The target was a bacterial protein containing a carboxymuconolactone decarboxylase-like domain: MARIPLPTRETYPDTERWDKQAARGPILNIQRAFMSNPEIRLDAFGAWKGSGLSTRARELVILRCAFVQESGYEWHQHVRIARDAGISDADIDAVRTWPTATAFSGDERALLAYVDEMAQKRRPSDEAFEAMSNGRTPAEVLGVTYLVSLYFALARVMSALDLETETAFVGWEIGKK

The starting design was a 63-residue minibinder: MKRKRTKEDEEEDEELDKEIEELFEEAKEFFRKTNPGFSDEQIEKLAKHQVEVMQPFMGVYRN

The site was largely helical. One side of it was rich in the target's charged residues, including Asp14, Glu16, Arg17, Lys20 and Arg24, which formed salt bridges with the binder's N-terminal loop and first helix. Further along, both binder helices lay against the target's Phe45, with Trp48 nearby. Beyond these were the target's Thr55 and Arg58 and a helical stretch from Arg80 to Ala85, while the binder's C-terminal loop reached the target's Phe34 and Leu42. All structures and binding outcomes described here come from computation, and none was measured.

The first candidate carried Thr34Gln, in the binder's first helix, and predicted binding was improved. The threonine had only grazed the target's Thr55. Glutamine lay against the target's Ser54 and formed hydrogen bonds with Thr55, Arg58 and the backbone of Leu53. Its greater length probably brought an amide, which can both donate and accept hydrogen bonds, within reach of these groups. This became the best design so far.

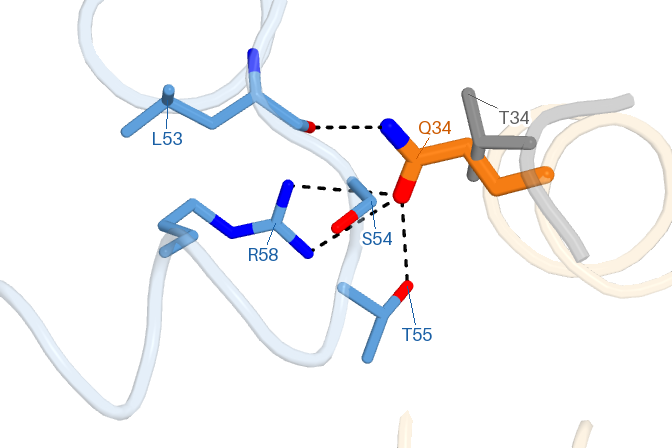
Thr34Gln is shown with the target's Leu53, Ser54, Thr55 and Arg58, with the old side chain in gray, the new one in orange and target residues in blue. These views use one predicted model apiece and draw its polar contacts as dashes; the discussion ignores those that don't recur across predictions.

Gln50Tyr, in the second helix, was predicted to be harmful. Glutamine had rested against the target's Phe45 and Trp48. Tyrosine touched Ala44 and Phe45 and hydrogen-bonded to the Phe45 backbone, but left Trp48, and the binder's Met54 lost contact with the target's Asp43. The ring may have been too bulky to sit as glutamine had. Gln50 stayed.

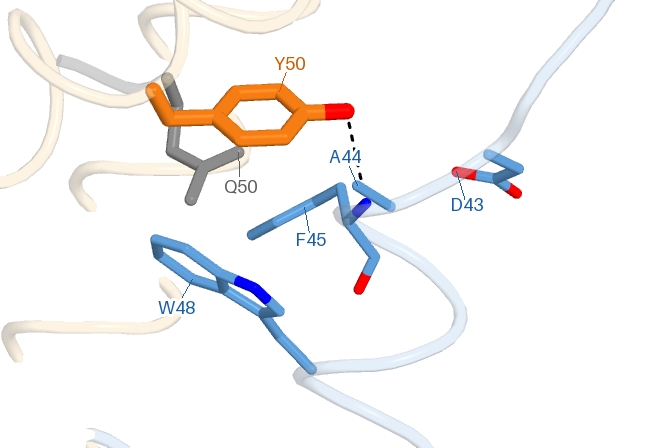
Gln50Tyr is shown with the target's Asp43, Ala44, Phe45 and Trp48.

For Leu46Lys, also in the second helix, the predicted effect was strongly negative. Leucine had lain against the target's Asp84 and Ala85, whereas lysine found no lasting partner, even with that aspartate nearby. The binder shifted on the target, and its Glu26 lost a salt bridge to the target's Lys49. A long, charged side chain apparently could not replace a compact nonpolar one here, and the candidate was dropped.

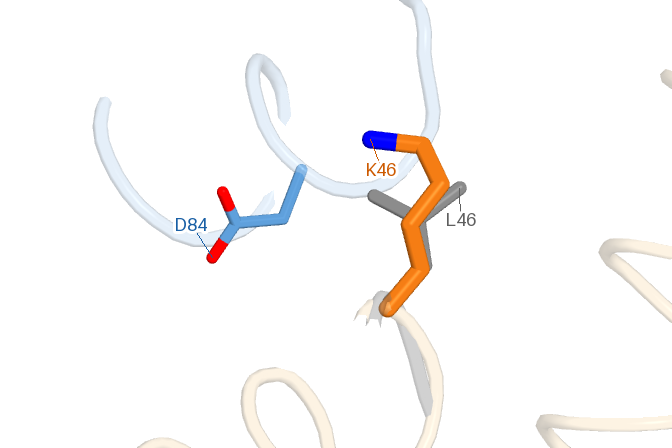
Leu46Lys is shown near the target's Asp84, with the old binder laid onto the new pose.

Predicted binding was reduced by Gln50Trp. Tryptophan touched the target's Phe45 and Trp48, as glutamine had, but contacts disappeared elsewhere, including the hydrogen bond from the binder's His49 to the target's Arg80. Together with the tyrosine result, this suggested that a large ring at position 50 disturbed the surrounding fit. It was not kept.

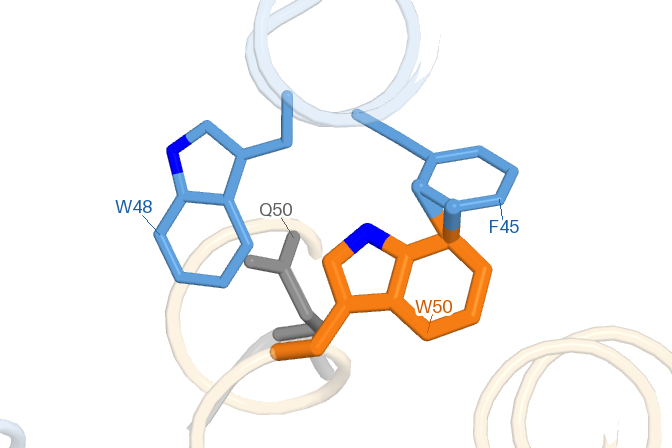
Gln50Trp is shown with the target's Phe45 and Trp48.

Phe31Leu, in the first helix, was predicted to be tolerated. The phenylalanine had touched the target's Trp48, while the smaller leucine merely brushed Thr55 and Arg58. The ring contact therefore seemed dispensable, although a new hydrogen bond from the binder's Gln42 to the target's Asp84 backbone may have compensated. With no advantage to the change, Phe31 remained.

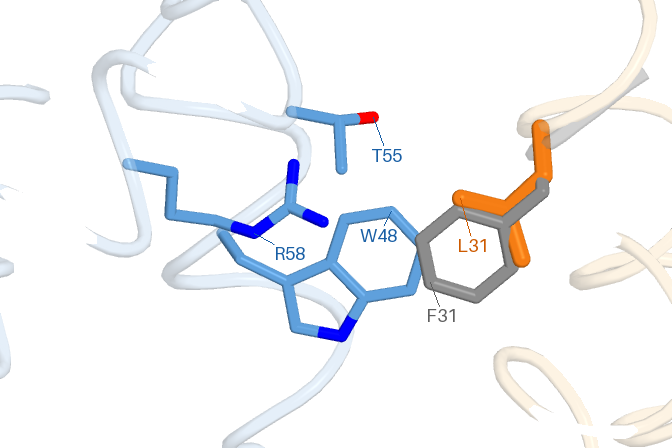
Phe31Leu is shown with the target's Trp48, Thr55 and Arg58.

The double substitution Gln34Glu/His49Tyr left predicted binding essentially unchanged. Glutamate hydrogen-bonded to the target's Thr55 and formed a salt bridge with Arg58, but gave up glutamine's contacts with Leu53 and Ser54. In the second helix, tyrosine kept histidine's contact with the target's Ile81 but lost its hydrogen bonds to Arg80 and Asp84. Both changes could have been neutral, or their effects could have cancelled. Neither was adopted.

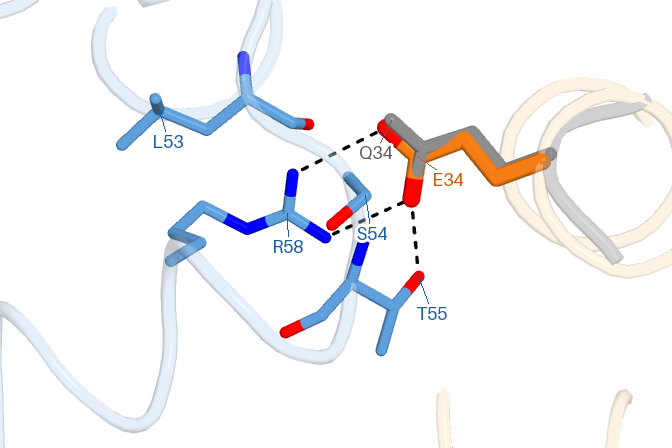
Gln34Glu is shown with the target's Leu53, Ser54, Thr55 and Arg58.

Val53Met/Gln55Glu, in the second helix, was predicted to be advantageous. Valine had scarcely reached the target's Gln31 and Ala44, whereas the longer methionine settled against Ala44 and Leu154. Glutamate kept glutamine's contact with the target's Arg24, added a salt bridge to it and also touched Gln21. Better nonpolar filling and charge pairing were both plausible causes, but neither substitution was tested alone. The pair joined Gln34 in the best design so far.

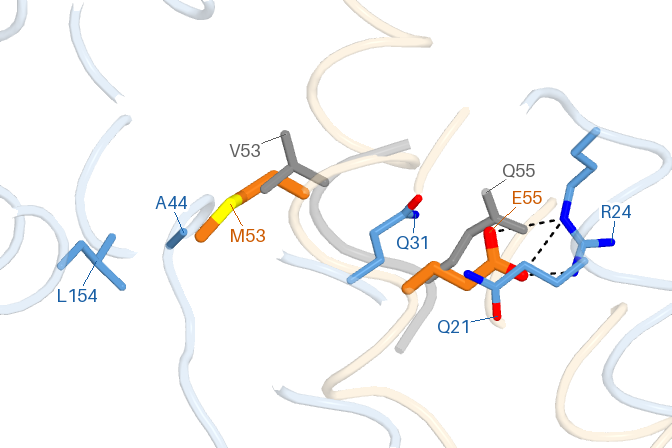
Val53Met and Gln55Glu are shown with the target's Gln21, Arg24, Gln31, Ala44 and Leu154.

Phe38Asp, in the loop between the helices, was predicted to be severely damaging. Phenylalanine had covered the target's Ala85, and aspartate made no persistent contact with the target. Alanine's methyl group offers nothing to a carboxylate, so the likely cost was the loss of nonpolar cover, perhaps along with support for the loop itself. Phe38 was retained.

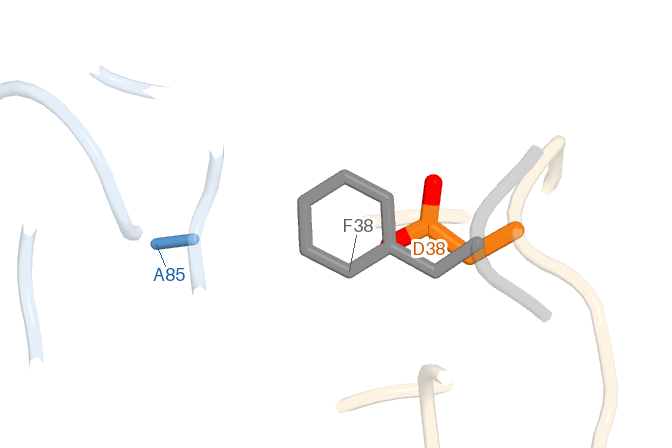
Phe38Asp is shown with the target's Ala85.

In the same loop, Asn35Ser had a negative predicted effect. Asparagine and serine both hydrogen-bonded to the target's Thr55, so that contact did not explain the difference. The binder's Asp9 did come near the similarly charged Asp14 of the target, but any link to so distant a substitution was uncertain. Asn35 stayed.

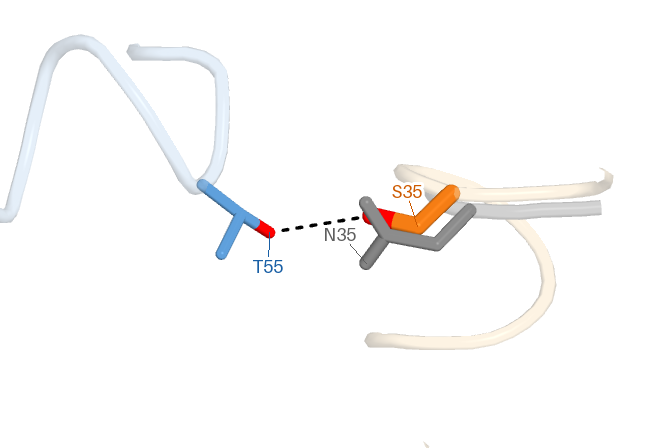
Asn35Ser is shown with the target's Thr55.

Gln50Ile was predicted to be helpful. Isoleucine touched the same target residues as glutamine, Phe45 and Trp48, and the binder's Met53 now reached both rings too. It probably suited this aromatic surface by presenting hydrocarbon in place of a polar amide, without the bulk of tyrosine or tryptophan. Ile50 was carried forward into the best design so far.

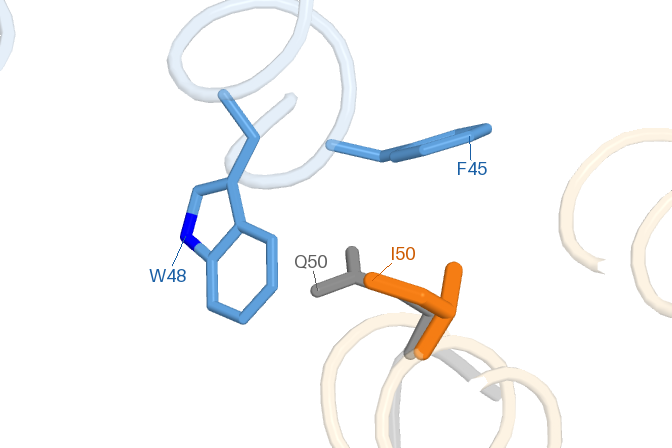
Gln50Ile is shown with the target's Phe45 and Trp48.

With Glu52Asp, in the second helix, predicted binding was about the same. Glutamate had touched the target's Leu28 and formed a salt bridge with Arg80. The shorter aspartate did neither, though the binder's backbone still hydrogen-bonded to the target's Gln31. The side-chain contacts seemed to contribute little, and the candidate was not taken further.

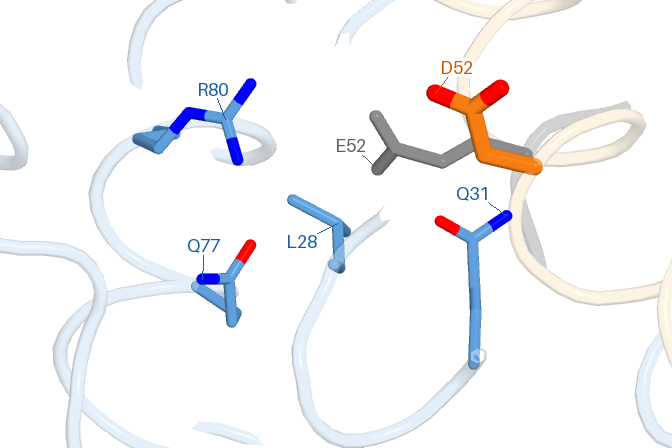
Glu52Asp is shown with the target's Leu28, Gln31, Gln77 and Arg80.

Phe38Thr/Leu46His was predicted to be very harmful. Threonine lost phenylalanine's contact with the target's Ala85 and found no other. Histidine left leucine's partners, the target's Asp84 and Ala85, for a contact with Trp48 and a hydrogen bond to Arg58. The two effects could not be separated, but the result agreed with the earlier single substitutions in suggesting that Ala85 needed nonpolar neighbors. Both changes were discarded.

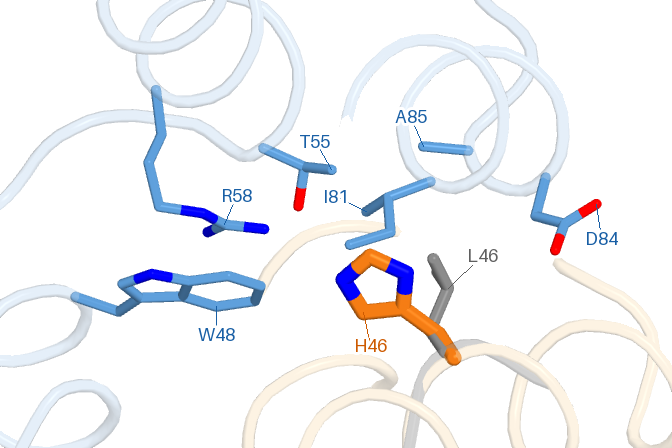
Leu46His is shown with the target's Trp48, Thr55, Arg58, Ile81, Asp84 and Ala85.

Glu52Met made no appreciable difference to predicted binding. Methionine lacked glutamate's contacts with the target's Leu28 and Arg80, while the backbone hydrogen bond to Gln31 survived. Even the negative charge thus appeared to be optional, and the best design so far stood.

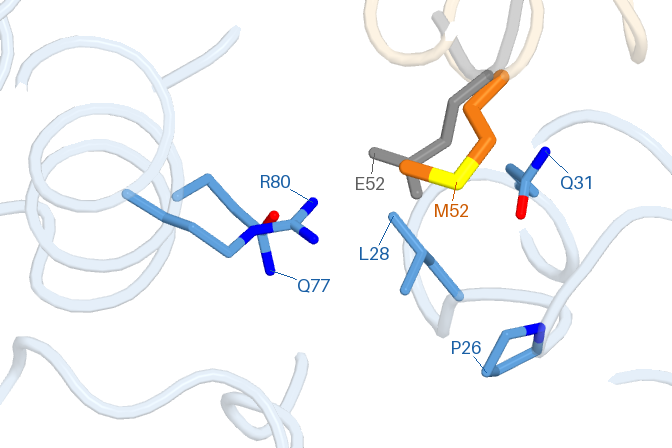
Glu52Met is shown with the target's Pro26, Leu28, Gln31, Gln77 and Arg80.

Glu52Ile was predicted to be harmless. Isoleucine preserved the contact with the target's Leu28 and the backbone hydrogen bond to Gln31, but could not form the salt bridge to Arg80. Acidic and nonpolar residues had fared alike, perhaps because the interaction they shared did not involve the side chain. Glu52 was left in place.

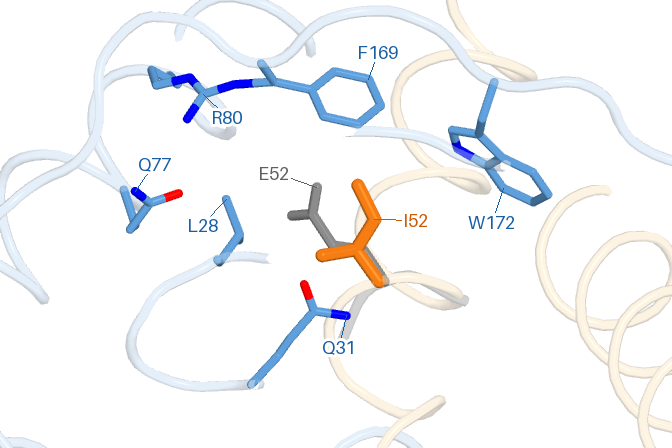
Glu52Ile is shown with the target's Leu28, Gln31, Gln77, Arg80, Phe169 and Trp172.

Predicted binding was unchanged by His49Trp. Like histidine, tryptophan lay against the target's Arg80 and Ile81 and hydrogen-bonded to Asp84, presumably through its ring NH. It lost the hydrogen bond to Arg80. This position appeared to have room for a larger ring but gained nothing from it, so His49 remained.

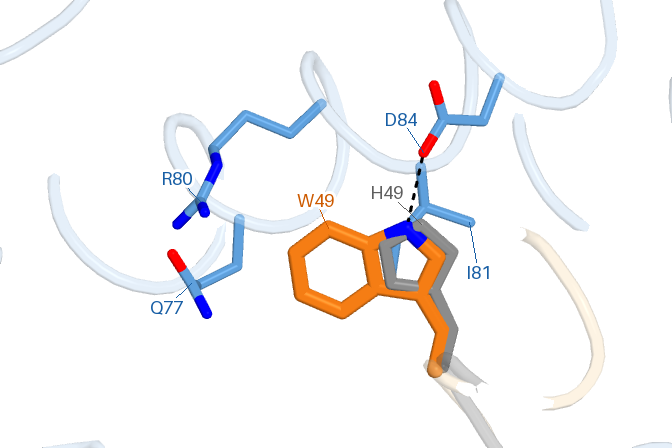
His49Trp is shown with the target's Gln77, Arg80, Ile81 and Asp84.

Leu46Val was predicted to be tolerated. Valine maintained leucine's contacts with the target's Asp84 and Ala85, which lysine and histidine had both lost. Nonpolar character seemed to matter more here than exact length. Since valine offered no gain, leucine was kept.

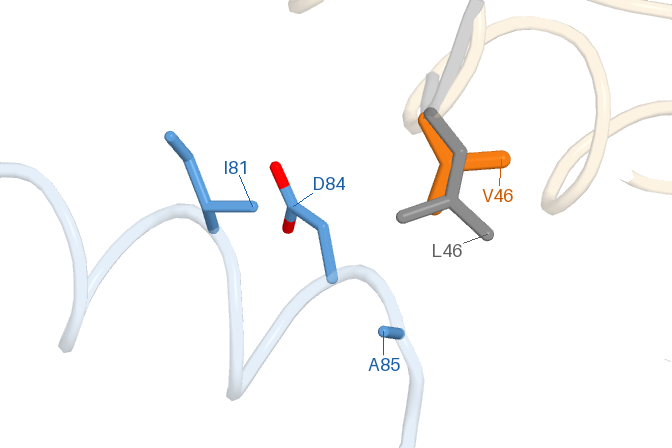
Leu46Val is shown with the target's Ile81, Asp84 and Ala85.

The charge reversal Lys45Glu, in the second helix, had a neutral predicted effect. Lysine had touched the target's Asp84 without forming a salt bridge, and glutamate placed a negative charge beside that same aspartate. Water may have screened the repulsion, as it often does between exposed side chains. The substitution was not adopted.

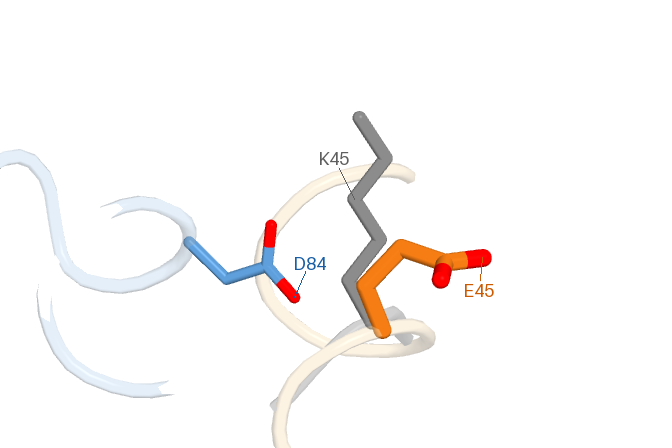
Lys45Glu is shown with the target's Asp84.

For Phe30Gln/Gly59Leu, predicted binding was reduced. In the first helix, phenylalanine had spanned the target's Phe45, Lys49 and Arg58, whereas glutamine touched only Lys49. The binder's nearby Gln34 also lost its contacts with the target's Leu53 and Ser54. In the C-terminal loop, glycine's backbone hydrogen bond to the target's Arg41 gave way to a glancing contact from leucine. Either the missing ring or the loss of glycine's flexibility could have been responsible, and the pair was set aside.

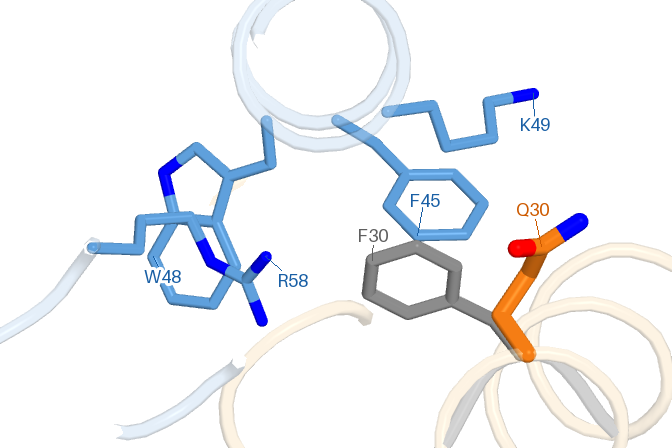
Phe30Gln is shown with the target's Phe45, Trp48, Lys49 and Arg58.

Phe57Leu, in the C-terminal loop, left predicted binding much as it was. Leucine kept phenylalanine's contacts with the target's Phe34 and Leu42 and added Met35, while losing those with Arg41, including a backbone hydrogen bond. This greasy patch apparently accepted an aliphatic side chain as readily as an aromatic one. Phe57 stayed.

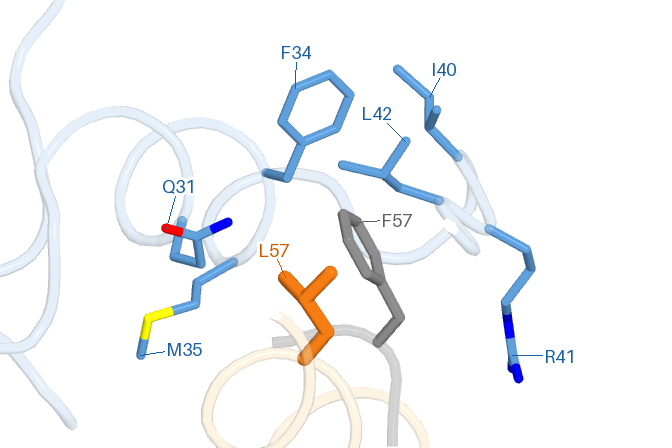
Phe57Leu is shown with the target's Gln31, Phe34, Met35, Ile40, Arg41 and Leu42.

The best design overall carried Thr34Gln/Gln50Ile/Val53Met/Gln55Glu. Its predicted binding was greatly improved over the start, and its interface was modelled with confidence.

Its sequence was: MKRKRTKEDEEEDEELDKEIEELFEEAKEFFRKQNPGFSDEQIEKLAKHIVEMMEPFMGVYRN

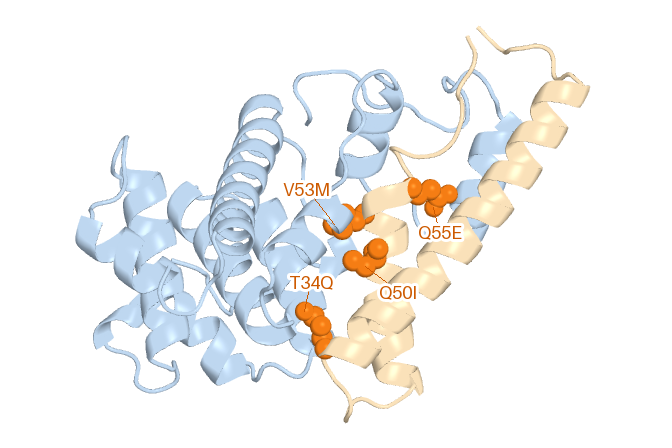
The whole final complex is shown with the target in pale blue, the binder in pale orange and the side chains that differ from the start as orange spheres.

Taken together, the predictions favored nonpolar cover over two parts of the target. Against the target's Phe45 and Trp48, binder position 50 did best with isoleucine, and worse with large rings than with glutamine. Around the target's Ala85, the predictions favored phenylalanine at binder position 38 and leucine or valine at 46. Putting charged or polar residues at these two positions brought the largest predicted losses, making such changes the main thing to avoid.

Among polar contacts, the predictions favored a side chain at binder position 34 long enough to reach the target's Thr55 and Arg58, as glutamine was, and asparagine over serine at 35. The binder's Met53 and Glu55, facing the target's Ala44 and Arg24 respectively, were supported only as a pair, as was the case for keeping its Phe30 and Gly59. Salt bridges from the binder's N-terminal region to the target's charged side persisted but went untested. Binder positions 31, 45, 49, 52 and 57 accepted the replacements tried, so the predictions left more freedom there, provided the nonpolar contacts at 38, 46 and 50 and the hydrogen bonding around 34 were preserved.